# Designing a minibinder against a Halostagnicola cytidine deaminase

A methionine on the first helix of cytidine deaminase from Halostagnicola offers a greasy patch beside a glutamate and an aspartate, with the valines of a nearby strand extending the surface. A 72-residue helical minibinder faces this site with its second and third helices.

Target sequence: MNDETLVEMARDVQSKAHVPYSEYQVGAALETAAGDVYVGCNIENANYSNSLHAEEVAIAEAIKEGATEFERIAVSSSRRDGVTPCGMCRQTLAEFCGDDLRVICDEGESTSEYTLGELLPDTITEEMLE

Starting binder sequence: WREYLKEAEEAIKNRDAERMKELVSQMYRQGIISDRVWAKAYILAVEALENGNDSELLEEAYQILKKYLDNA

Predicted starting complex, target first:
């Protein structure tokens, strides 16, 4: 499965987003090492601090279903603007994924790719908490 | 949803993996199938497309859809 297919899945899940306040839909598609894909979309709350992000929804479902190893995540917004995971989502992804997790961001005509380590170079790790 | 399953059967007969891909996504966008069912069937349709419209992969995608819809 190529990266474009994962991006297409992130684009399709956006239609399920609950975004009455911003109308900015975000979808995420998370691929496991086993080749399964879990998807999520953002769910806004009038109290924005309680809003759920697409990446969080995707990884929560994957963990609930027993997935433990992840290869890549695609993220897409309704504006095709190269949206990247926010800082909270980067830290949540870092709890379960390695620094080499590929993060593919939809720019419409092209994509931008990062590793999680590139997006969160100063993560809190188990070594830091000793 | 019966009409979507009929069209999926036709896609298998025609060995048309691109059509199966589109049908599965249409069902998902219309809320007919869950995201888990969609993800499994969609990946199989893509694999069928990448493997010369493989009819066994298309049949597997169809059985996932049918099992879910028969039990919904």

The structures and binding effects described here come from computation, and none is an experimental result. Each round modifies the current lead, initially the starting binder, and is compared with it. Replacements are always in the binder.

## Round 1: R36M and W38K

Both positions lie on helix 3. R36 hydrogen bonds to the backbone of target V37 and rests against target Y38, while binder W38 covers target M9, D12 and V39. Predicted binding is sharply reduced, and the pair is dropped. The model cannot place the variant reliably. Putting a charge where a ring covered a largely nonpolar patch is a plausible cause, though losing the arginine may also matter.

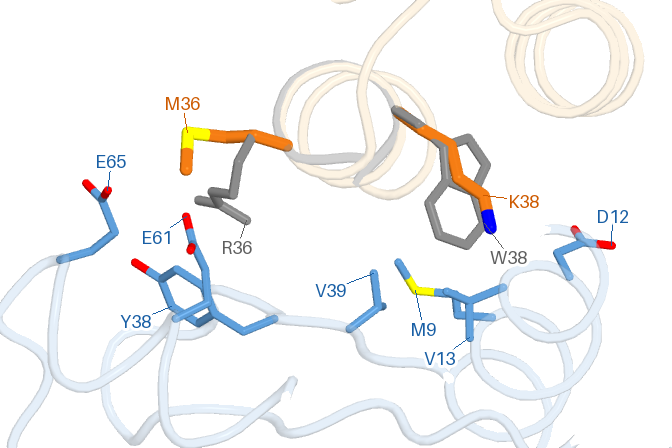
R36M and W38K, laid onto the earlier pose near target M9, D12, Y38 and V39, with old side chains gray, new ones orange and target residues blue. Only one of the repeated predictions is pictured each time, with dashes for its possible hydrogen bonds; a bond that most other predictions lack is treated as absent in the text.

## Round 2: K21R and E50D

K21, on helix 2, forms a salt bridge with target E8, and E50, on helix 3, grazes target M1 and N2. Predicted binding is essentially unchanged, so the starting binder stays. R21 only brushes E8, D50 has no persistent partner, and binder S25 loses its hydrogen bond to target D12. These polar contacts appear to contribute little.

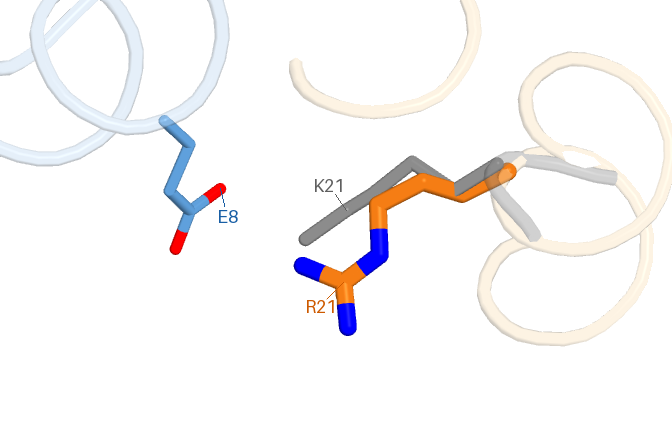
K21R beside target E8.

## Round 3: R36K and V46W

R36 again gives up the guanidinium group of a residue that contacts target V37 and Y38, and V46, on helix 3, sits against target T5. Predicted affinity falls, and neither replacement is kept. K36 turns to a salt bridge with target E65, while W46 touches target M1 and T5 and hydrogen bonds to the latter. The new contacts do not explain the loss, although tryptophan may be too bulky here.

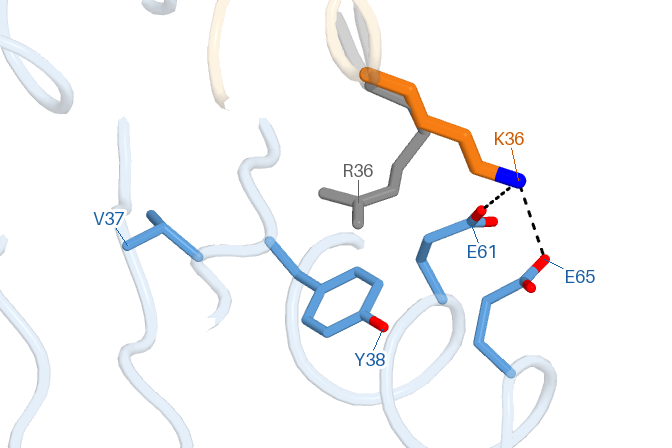
R36K with target V37, Y38, E61 and E65.

## Round 4: Y42F and E50Q

Y42, on helix 3, lies against target M9 and hydrogen bonds to target E8; E50 lightly touches the target's N-terminus. The pair is predicted to be neutral and is not adopted. F42 lies along target T5, E8 and M9, and Q50 stays as marginal as the glutamate. The ring apparently does the job without its hydroxyl.

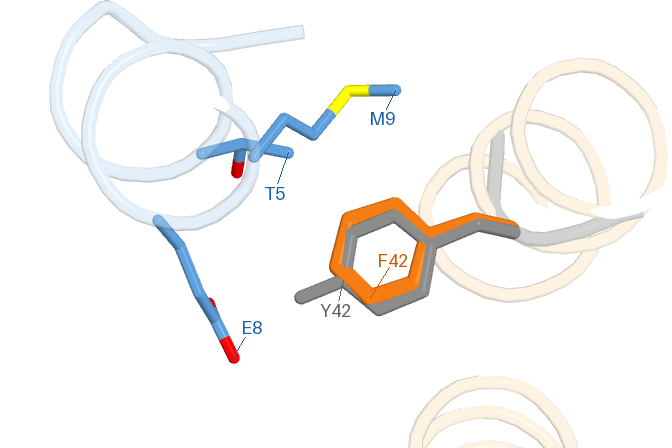
Y42F against target T5, E8 and M9.

## Round 5: D35E and E50A

D35, early in helix 3, touches target V39, while E50 skims target M1 and N2. The result is a predicted loss, leaving the current lead in place. E35 still meets V39, and A50 has no lasting contact. Since other changes at 50 were tolerated, the longer acid at 35 is the likelier culprit, but the contacts show no clear reason.

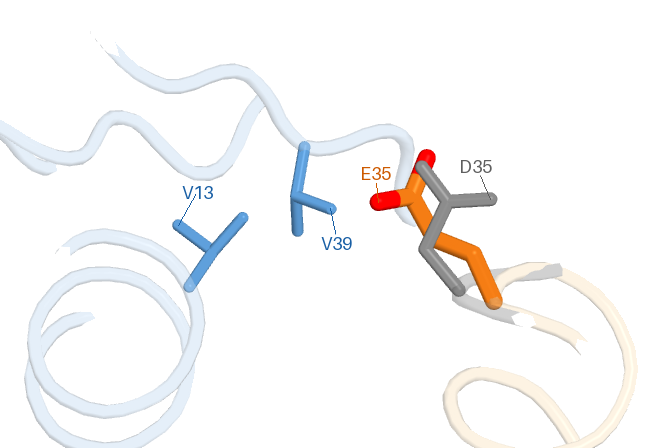
D35E near target V13 and V39.

## Round 6: Y28R and A39K

Y28, on helix 2, leans on target V13 and K16, with a backbone hydrogen bond to K16. A39, on helix 3, only just reaches target M9 and V37. Predicted binding is far weaker, and both replacements are discarded. No convincing complex emerges. Either could be responsible: arginine brings positive charge toward the target's lysine, and lysine puts a long, charged chain beside nonpolar residues.

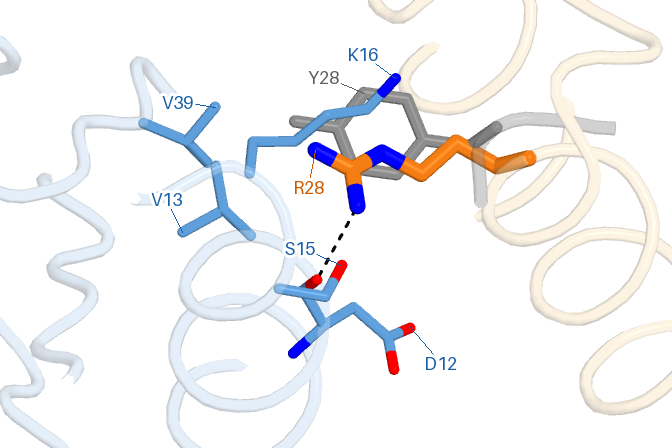
Y28R near target D12, V13 and K16.

## Round 7: Y28F and I43V

Y28 contacts target V13 and K16, and I43, on helix 3, rests on target V37. Predicted binding is improved, and this variant becomes the current lead. F28 keeps the tyrosine's contacts and adds target D12, while V43 reaches target M9 as well as V37. Binder K21 and S25 lose their polar links to target E8 and D12. Trimming the two side chains may let the surfaces settle together, though neither replacement can be credited alone.

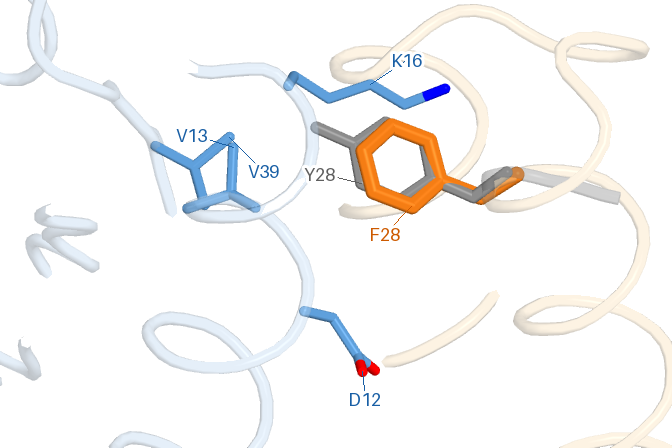
Y28F with target D12, V13, K16 and V39.

## Round 8: D35M and V43L

D35 touches target V39 and sits close to the like charge of target E61. V43 contacts target M9 and V37. There is a large predicted loss, and the pair is rejected. Yet M35 spreads over target V13, K16 and V39, and L43 adds target M1. Neither these extra contacts nor removal of the like charge explains the result; perhaps the larger side chains disturb the seating of helix 3.

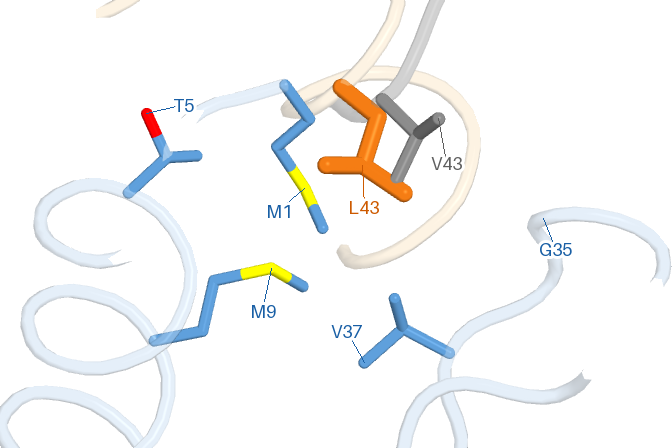
V43L among target M1, T5, M9 and V37.

## Round 9: W38Y

Binder W38 spans target M9, D12 and V39. With tyrosine in its place, predicted affinity rises, and the replacement is carried forward. Binder Y38 gives up V39 but keeps M9 and D12, now hydrogen bonding to the aspartate. The binder's K21 salt bridge and S25 hydrogen bond return, and its R29 settles against D12. This single replacement suggests that a smaller ring with a polar tip suits the boundary between methionine and carboxylate.

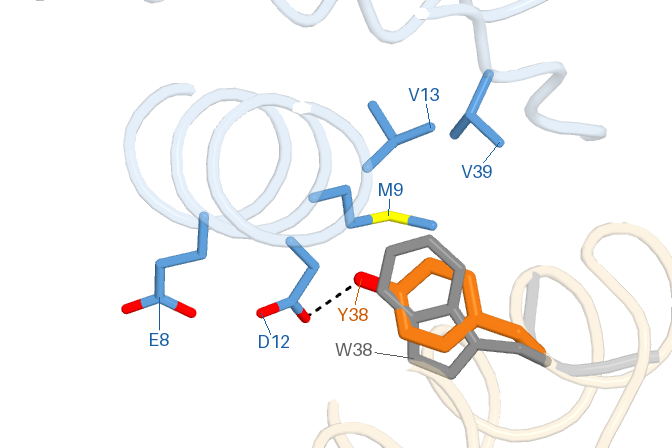
W38Y with target M9, D12 and V39.

## Round 10: R29Y and E50L

R29, on helix 2, lies against target D12 and forms a salt bridge with it. In the current lead, E50 hydrogen bonds to the backbone of target M1. Predicted affinity falls steeply, so neither replacement survives. The variant has no dependable docking position. Losing the positive partner of D12 is a reasonable explanation, but leucine also removes the hydrogen bond at 50.

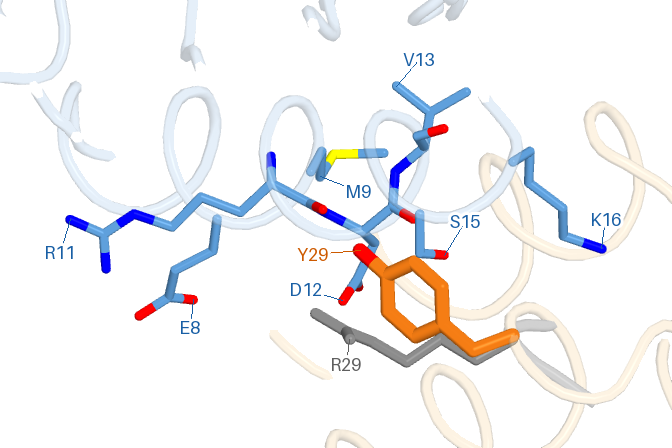
R29Y, laid onto the earlier pose, near target R11, D12, S15 and K16.

## Round 11: A8L and K66A

Binder A8, on helix 1, and K66, on helix 4, make no sustained contact with the target. Predicted binding is about the same, and the current lead stands. The new residues also stay clear of the interface. Binder R36 loses its hydrogen bond to the backbone of target V37, which suggests that this bond is dispensable.

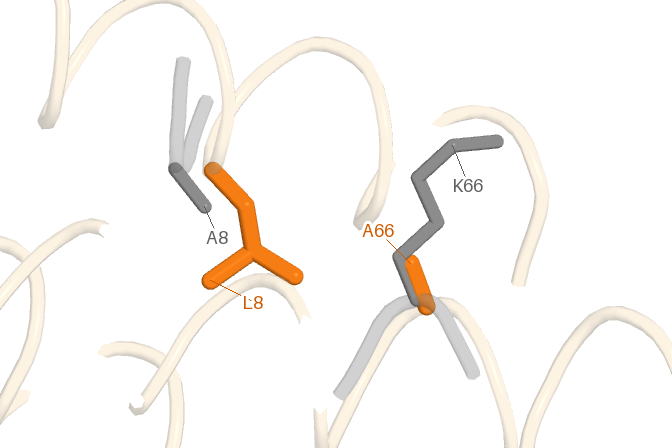
A8L and K66A, with no target residue close enough to be drawn.

## Round 12: K21G and Y42F

Both old residues engage target E8, K21 through a salt bridge and Y42 through a hydrogen bond, and Y42 also touches target M9. Neither a predicted gain nor a loss follows, and the variant is set aside. G21 makes no regular contact, while F42 again lines target T5, E8 and M9. Polar pairing with E8 seems optional while the ring remains.

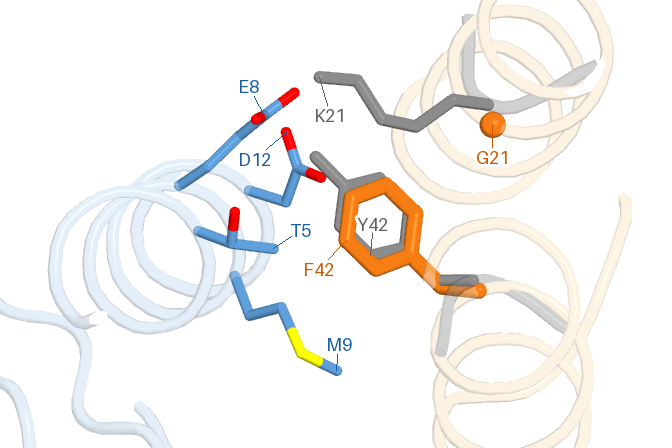
Y42F and K21G near target T5, E8, M9 and D12.

## Round 13: R29K

R29 both rests on target D12 and pairs with its charge. Lysine is predicted to be neutral, so arginine stays. K29 preserves both interactions. Together with round 10, this suggests that positive charge matters more here than the shape of the group carrying it.

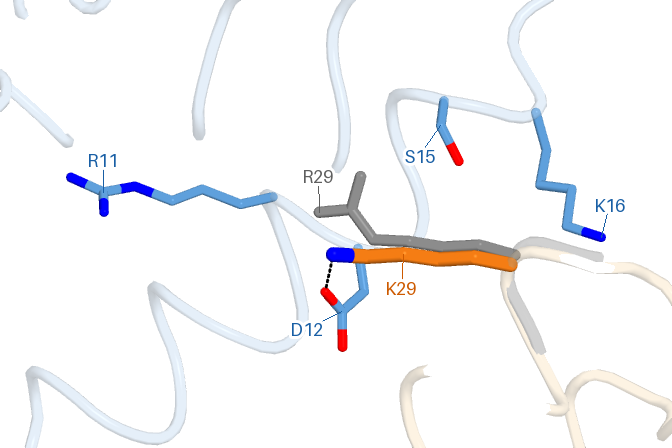
R29K with target R11, D12, S15 and K16.

## Round 14: A39S and V46A

A39 makes only glancing contact with target M9 and V37, and V46 touches target T5. Predicted binding is stronger, and both replacements enter the current lead. S39 hydrogen bonds to the backbone of V37, and A46 still meets T5. Binder Y42 gains packing against target T5 and E8, and binder V43 reaches target M1. Serine may anchor the strand edge while alanine lets the helix approach more closely, but their contributions cannot be separated.

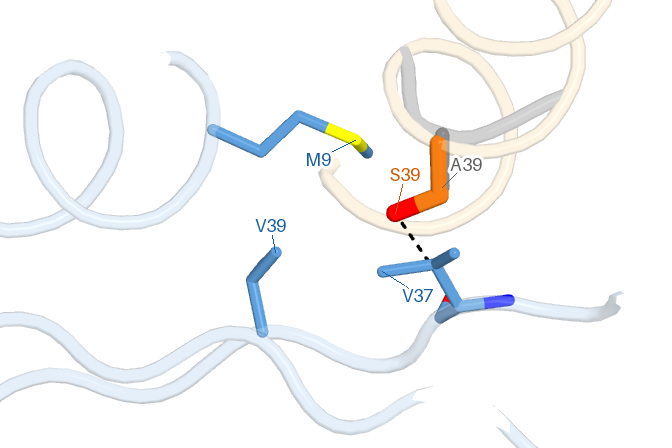
A39S beside target M9, V37 and V39.

## Round 15: K21I and D35F

K21 pairs with target E8, and D35 touches target V39. The combination is predicted to be deleterious and is not retained. I21 loses steady contact, while F35 reaches target V13, K16, V39 and C41. Binder R29 gains a backbone hydrogen bond to K16, but binder Y42 leaves E8 and V43 leaves target M1. Because glycine was tolerated at 21, the likelier cause is bulk at 35 shifting helix 3.

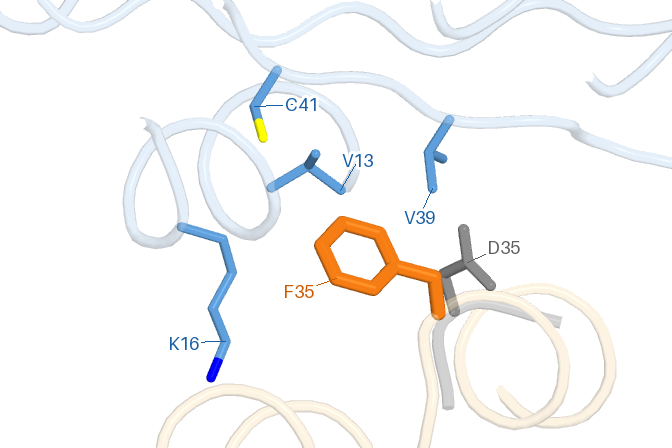
D35F among target V13, K16, V39 and C41.

## Round 16: K21R and Y42M

K21 bridges to target E8, while Y42 covers target T5, E8 and M9 and hydrogen bonds to E8. Predicted binding is reduced, and the current lead is kept. R21 holds the salt bridge and hydrogen bonds to T5, but M42 touches only M9. Binder A46 gains target M1, while V43 loses M1 and M9, and D35 loses target V39. As K21R was tolerated earlier, the missing ring probably accounts for the loss.

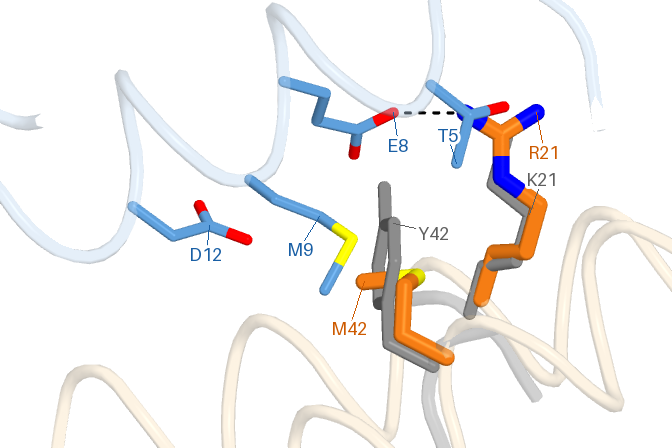
Y42M and K21R with target T5, E8, M9 and D12.

## Round 17: S39W

S39 hydrogen bonds to the backbone of target V37. With tryptophan here, predicted affinity falls, so serine remains. W39 also bonds to that backbone and lies against target D36 and V37. However, binder V43 loses V37, and binder E50 trades target M1 for a hydrogen bond to target N2. The large ring probably displaces the neighboring part of helix 3.

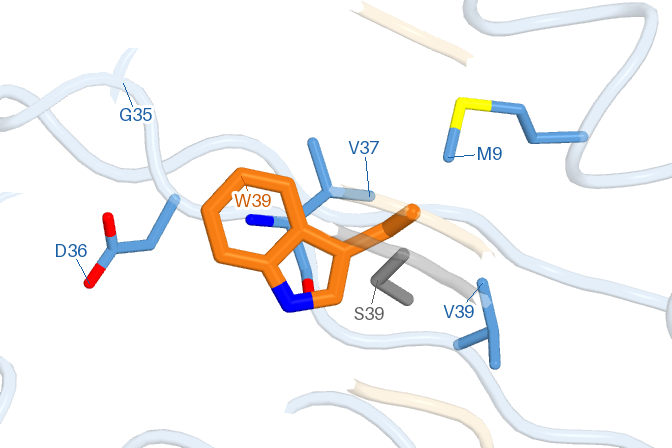
S39W near target M9, G35, D36 and V37.

## What this target wants from a binder

The best design is the round 14 variant, carrying Y28F, W38Y, A39S, I43V and V46A. Its predicted binding is much stronger than the starting binder's, and its interface is modelled with confidence.

Final binder sequence: WREYLKEAEEAIKNRDAERMKELVSQMFRQGIISDRVYSKAYVLAAEALENGNDSELLEEAYQILKKYLDNA

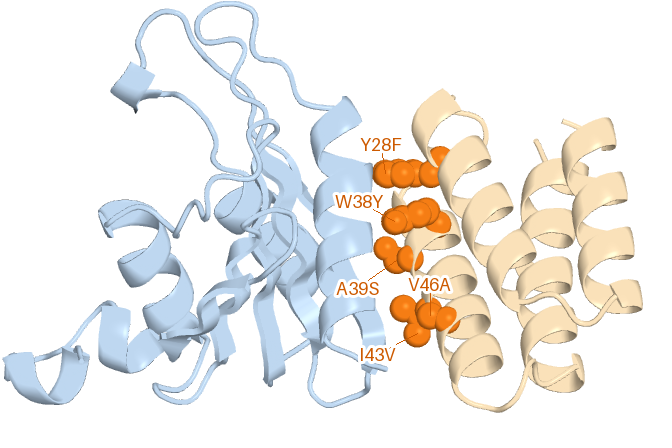
The final complex, with the target pale blue, the binder pale orange and side chains that differ from the start as orange spheres.

The predictions favor aromatic rings along the target's first helix: phenylalanine at binder position 28 against target V13 and K16, tyrosine at 38 over target M9 and bonded to D12, and tyrosine or phenylalanine at 42 across target T5, E8 and M9. Target D12 also appears to want arginine or lysine at binder position 29.

Elsewhere on helix 3, the predictions favor compact side chains: aspartate at 35, serine at 39 facing the backbone of target V37, valine at 43 and alanine at 46. Every variant that enlarged one of these positions beyond its starting size, apart from the small step to serine, has weaker predicted binding, although most carried a second replacement. Binder position 21 seems permissive, position 50 accepts other polar residues, and the role of R36 remains unresolved.

The things to avoid, on this evidence, are long positive side chains at 28, 38 and 39, loss of the ring at 42 or the charge at 29, and bulk added to helix 3 simply to touch more of the target.